Antibody side chains at an interface with glutathione S-transferase

The surface this antibody Fv covers on an Actinomycetes glutathione S-transferase has two main parts. Helical segments face the heavy chain (HC), while a strand region mixing charged side chains with proline and alanine meets both the HC and the light chain (LC).

Target sequence: MSPHRLFHLVPEAGWRGTGEAYAPDSLRTEGFVHLSTAAQVAGTAGRFFADVDDLLVLHVEVPTDDPHLRWEPAEGPRGTDDFPHYHRALPRHYVVATSRWRSGADRLGRES

Starting antibody: VH: QVQLQESGPGLVKPSETLSLTCTVSGFPVSMNQKHWVRQAPGKGLEWLGVIFRIGGTEYNTPFTSRLTISVDTSKNQFSLKLSSVTAADTAVYYCARLSGGALDHWGQGTLVTVSS VL: EIVLTQSPDFQSVTPKEKVTITCRASQSVRDNLHWYQQKPDQSPKLLIKHASFLESGIPSRFSGSGSGTDFTLTINSLEAEDAATYYCQQTRKFPWTFGQGTKLEIK

All structures here are modelled, and their effects on binding are computed rather than measured. Numbering runs sequentially along each chain; antibody residues carry HC or LC, and unprefixed residues belong to the target. Each round is compared with the working design, the best so far, which is initially the starting antibody.

Round 1 changes LC phenylalanine 53 to arginine and is predicted to be very harmful. The original ring in CDR-L2 rests against the target's His68. The variant has no reliable modelled placement, so its contacts are unknown, but a positive charge near the target's Arg70 is a plausible liability.

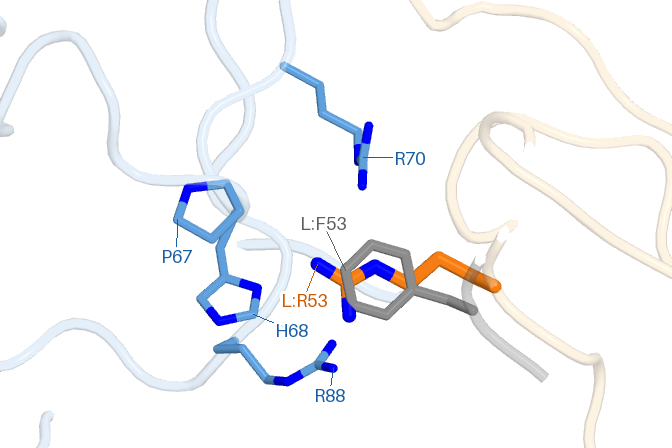
LC phenylalanine 53 (gray) to arginine (orange), with target Pro67, His68, Arg70 and Arg88 in blue. Only one of the repeated predictions is pictured each time, with dashes for its possible hydrogen bonds; the description keeps to bonds found in a majority of the models.

In round 2, HC glycine 56 to tyrosine is predicted to be strongly harmful. This CDR-H2 glycine hydrogen bonds to Glu75 through its backbone. The new contacts are uncertain, though a large ring may crowd the loop or disturb a shape that glycine's flexibility allows.

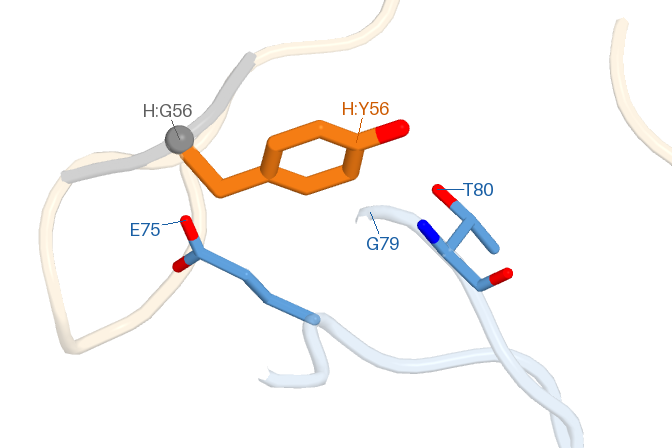
HC glycine 56 to tyrosine, overlaid on the earlier pose near Glu75, Gly79 and Thr80.

Round 3 pairs HC glycine 100 to arginine with LC phenylalanine 53 to tyrosine, a combination predicted to be highly harmful. The CDR-H3 glycine makes a backbone-to-backbone hydrogen bond with Glu30, a close approach that arginine might obstruct. Tyrosine adds only a hydroxyl to the ring beside His68, but the complex is uncertain and neither mutation is isolated.

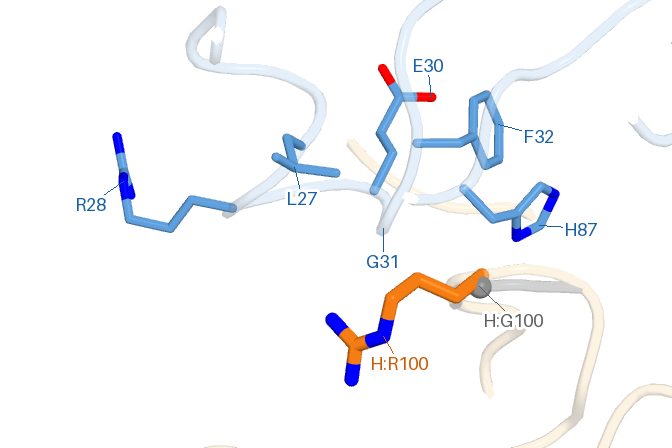
HC glycine 100 to arginine, overlaid on the earlier pose near Glu30, Gly31, Phe32 and His87.

HC isoleucine 54 to asparagine, in round 4, is predicted to be very harmful. From CDR-H2, isoleucine lies against Arg47, Phe48 and Glu75. No dependable pose emerges for asparagine, whose polar amide probably suits neither the aromatic ring nor the carbon stems of those charged residues.

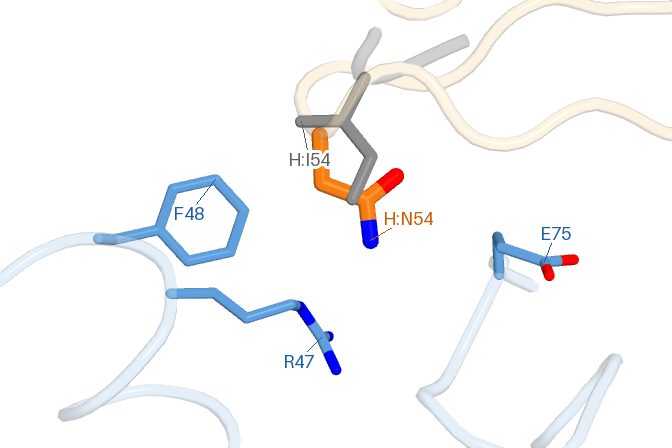
HC isoleucine 54 to asparagine beside Arg47, Phe48 and Glu75.

Round 5 combines HC glutamate 58 to aspartate with LC phenylalanine 53 to serine and is predicted to be harmful. The shorter acid in CDR-H2 may fall short of glutamate's hydrogen bond to Thr80, while serine removes the ring against His68. With the new interface unresolved, either could be responsible.

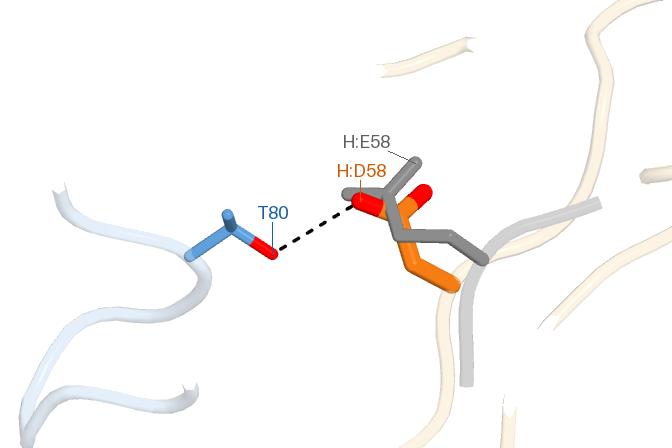
HC glutamate 58 to aspartate next to Thr80.

For round 6, the mutation is HC isoleucine 54 to glycine, which is predicted to be harmful. The variant cannot be placed with confidence, but it has no side chain left to cover Arg47, Phe48 and Glu75. Together with the asparagine result, this suggests that nonpolar packing matters here.

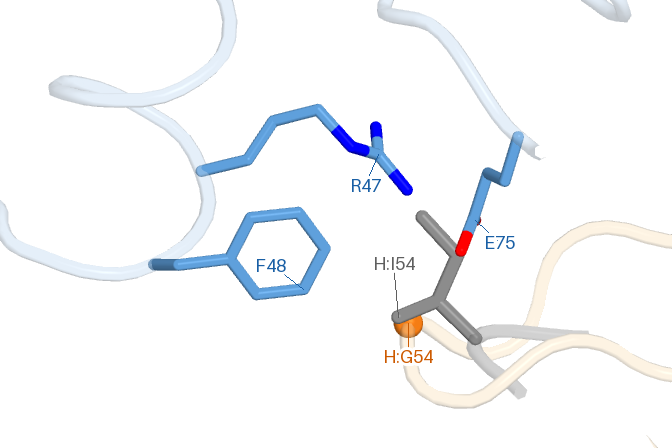
HC isoleucine 54 to glycine, with Arg47, Phe48 and Glu75.

Changing HC arginine 53 to tyrosine in round 7 is predicted to be harmful. This CDR-H2 arginine touches Glu30 and Phe48 and forms a salt bridge with the glutamate. Where tyrosine would sit is unclear, but a neutral ring cannot replace that charge pairing, which may explain the loss.

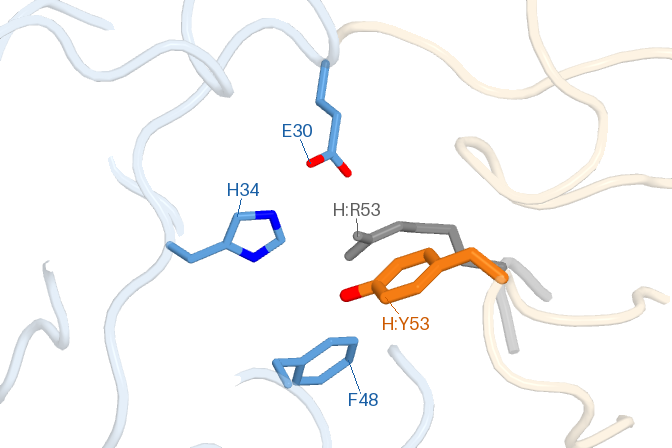
HC arginine 53 to tyrosine near Glu30, His34 and Phe48.

Round 8 takes HC phenylalanine 52 to serine and HC serine 99 to asparagine, together predicted to be strongly harmful. The first removes a CDR-H2 ring lying over Ala74 and Glu75. The second replaces a CDR-H3 residue that hydrogen bonds to the Glu30 backbone. Their effects cannot be separated, and no trustworthy structure shows what replaces those contacts.

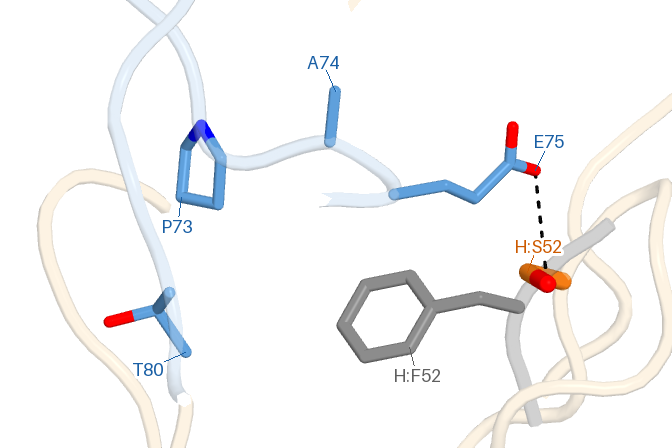
HC phenylalanine 52 to serine beside Pro73, Ala74, Glu75 and Thr80.

In round 9, HC isoleucine 54 to phenylalanine plus HC glycine 100 to glutamate is predicted to be very harmful. Phenylalanine stays nonpolar but presents a different shape to Arg47 and Phe48, while glutamate adds bulk and like charge where glycine meets Glu30. Both are possible causes, since the binding geometry remains unsettled.

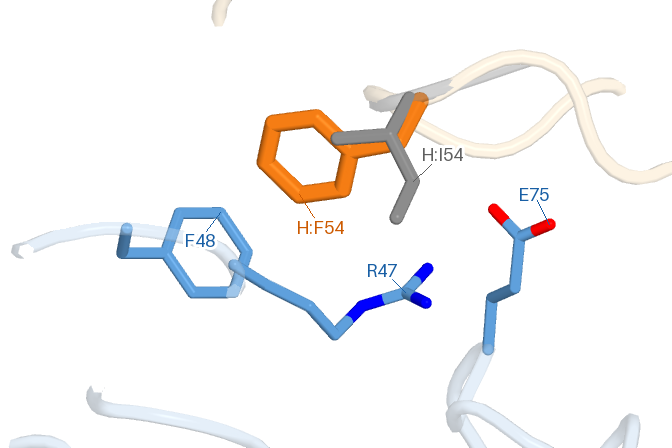
HC isoleucine 54 to phenylalanine, overlaid on the earlier pose with Arg47, Phe48 and Glu75.

Round 10 joins HC phenylalanine 52 to methionine with HC glycine 100 to glutamate, and the pair is predicted to be highly harmful. A flexible chain replaces the flat ring over Ala74 and Glu75, and the new contacts are again unknown. Every variant replacing HC Gly100 fares badly, which hints that glycine matters there, although each carries a second mutation.

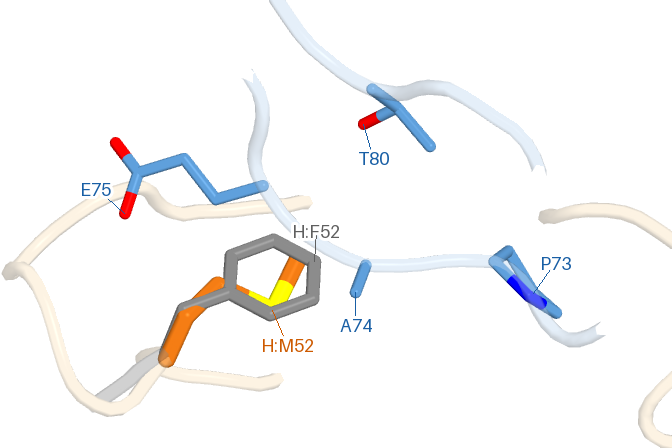
HC phenylalanine 52 to methionine, overlaid on the earlier pose near Pro73, Ala74, Glu75 and Thr80.

HC glycine 101 to glutamate is predicted to be very harmful in round 11. This CDR-H3 glycine only grazes Glu72 and His87. Without a reliable complex, crowding and repulsion from Glu72 are both reasonable guesses.

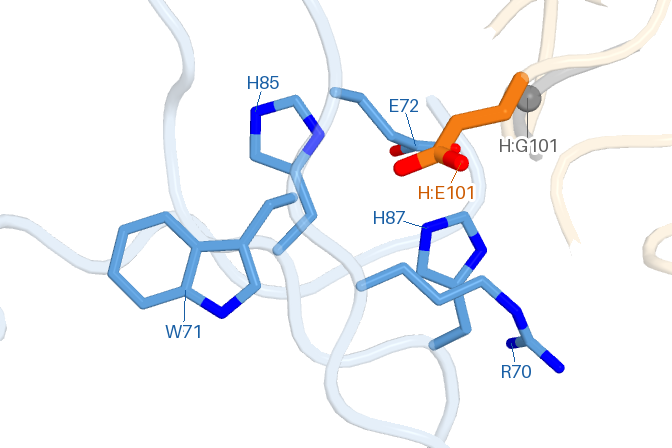
HC glycine 101 to glutamate, overlaid on the earlier pose near Arg70, Glu72 and His87.

Round 12 changes HC glycine 56 to valine, which is predicted to be strongly harmful. Like tyrosine, valine leaves the placement in doubt. Two such different side chains faring poorly suggests that the backbone bond to Glu75 relies on glycine's small size or conformational freedom.

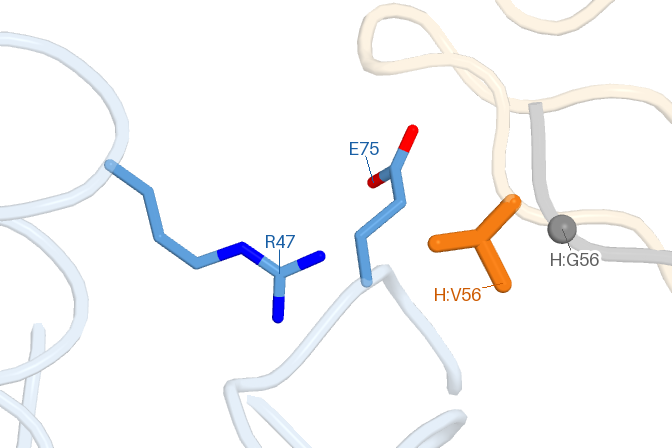
HC glycine 56 to valine beside Arg47 and Glu75.

In round 13, HC serine 99 to phenylalanine is predicted to be very helpful. Serine's hydrogen bond to the Glu30 backbone gives way to a ring lying along Arg28, Thr29, Glu30 and Gly31. Even polar residues offer carbon atoms and flat peptide groups, and covering them probably outweighs the lost bond. This variant becomes the working design.

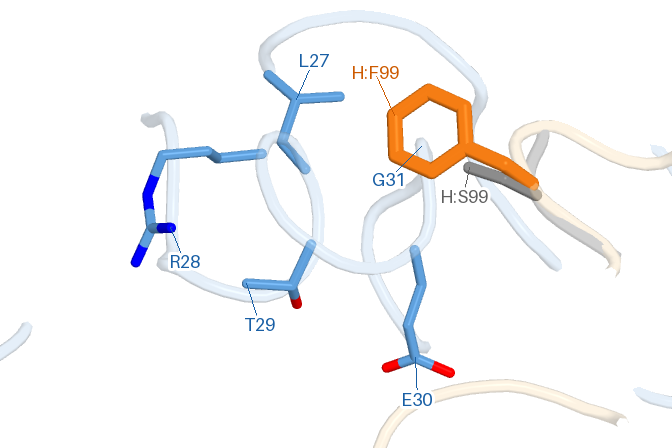
HC serine 99 to phenylalanine, with the target stretch from Leu27 to Gly31.

Round 14 takes HC glycine 101 to arginine and is predicted to be highly harmful. Where glycine makes little contact, arginine presses against Phe32, Glu72 and His87, forms a salt bridge with Glu72 and hydrogen bonds to the Pro73 backbone. CDR-H2 contacts change too: HC Phe52 trades Ala74 for Gly76 and Pro77, HC Ile54 loses Glu75, and the backbone bond to Glu75 passes from HC Gly56 to HC Arg53. Since both charges fare badly here, the likelier problem is bulk that disturbs the wider fit.

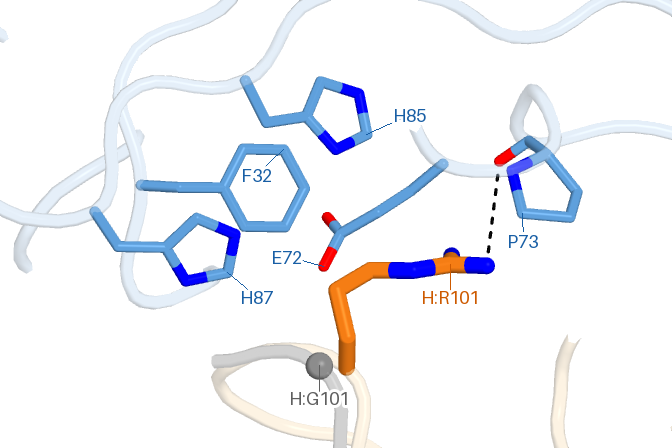
HC glycine 101 to arginine among Phe32, Glu72, Pro73 and His87.

HC methionine 31 to aspartate and HC glutamate 58 to histidine arrive together in round 15 and are predicted to be helpful. In CDR-H1, aspartate keeps methionine's contact with Thr29, while histidine rests against Thr80 in place of glutamate's hydrogen bond. HC Phe52 also reaches Thr80, and LC Trp96 meets Pro73. Closer packing may explain the gain, but neither mutation can take the credit alone. Both join the working design.

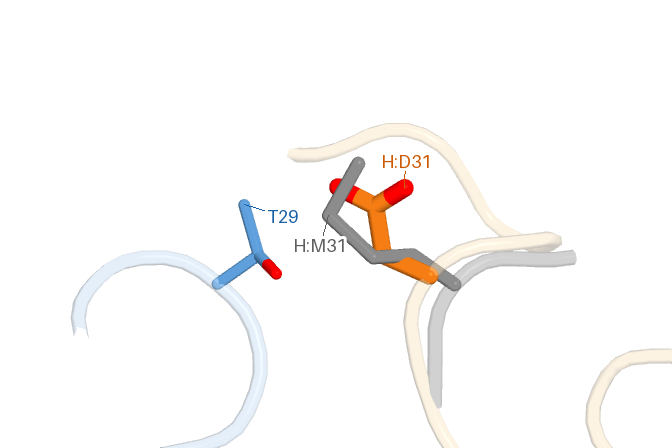
HC methionine 31 to aspartate next to Thr29.

Round 16, LC arginine 92 to serine, is predicted to be harmless, leaving binding about the same. This CDR-L3 position loses its salt bridge to Asp82 and only brushes that residue and Pro73. LC Arg30 appears to compensate by pairing with Asp82 and bonding to the Trp71 backbone, and LC Phe53 gains contact with Arg70. The working design keeps its arginine.

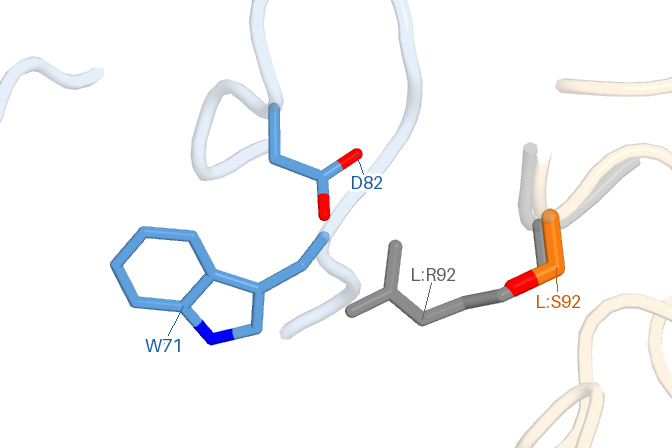
LC arginine 92 to serine near Trp71 and Asp82.

In round 17, LC phenylalanine 53 to glutamate is predicted to be helpful. Ring contact with His68 is exchanged for a salt bridge to Arg70, although LC His50 loses its hydrogen bond to Glu72. Charge complementarity would explain both this result and arginine's poor showing at the same position. The glutamate is kept.

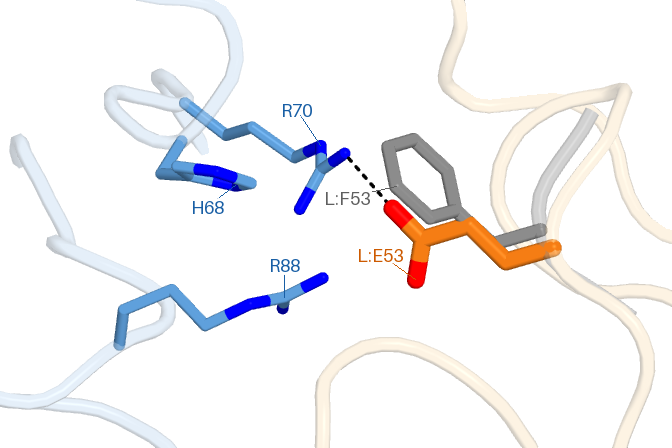
LC phenylalanine 53 to glutamate beside His68, Arg70 and Arg88.

The best design overall carries HC Asp31, HC His58, HC Phe99 and LC Glu53, and is predicted to bind far better than the starting antibody.

Final sequence: VH: QVQLQESGPGLVKPSETLSLTCTVSGFPVSDNQKHWVRQAPGKGLEWLGVIFRIGGTHYNTPFTSRLTISVDTSKNQFSLKLSSVTAADTAVYYCARLFGGALDHWGQGTLVTVSS VL: EIVLTQSPDFQSVTPKEKVTITCRASQSVRDNLHWYQQKPDQSPKLLIKHASELESGIPSRFSGSGSGTDFTLTINSLEAEDAATYYCQQTRKFPWTFGQGTKLEIK

Its interface is modelled with confidence. In this complex HC His58 hydrogen bonds to Thr80, HC Asn32 to the Thr29 backbone, and LC His50 to Arg70.

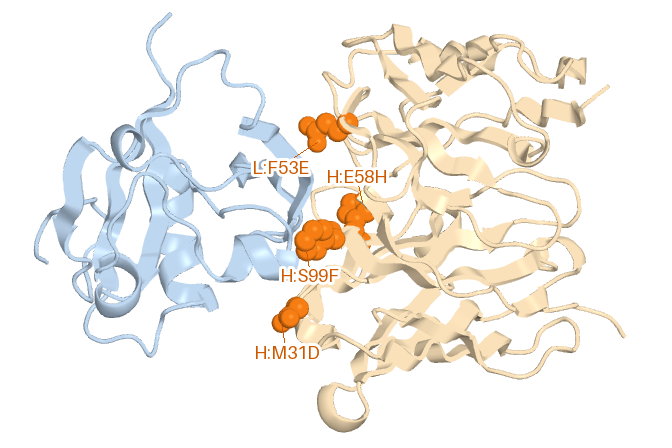
The final complex, with the target pale blue, the antibody pale orange and side chains that differ from the start as orange spheres.

On the helical side of this target, the predictions favor an aromatic ring at HC 99 to cover Arg28 through Gly31, a positive side chain at HC 53 for Glu30, and nonpolar isoleucine at HC 54 against Arg47 and Phe48. Aspartate at HC 31 and histidine at HC 58 are favored as a pair.

Along the strands, they favor an acid at LC 53, joining LC Asp31 around Arg70. The best model also keeps the rings of HC Phe52 over Ala74 and Glu75 and LC Phe94 over Pro73 and Thr80, though neither is tested alone. The salt bridge from LC 92 looks dispensable when a neighboring arginine can take over.

The predictions argue against a positive charge at LC 53, a polar or missing side chain at HC 54, and replacing the glycines at HC 56, HC 101 and, less certainly, HC 100. At HC 101, even a side chain that makes attractive new contacts is expected to cost more than it adds.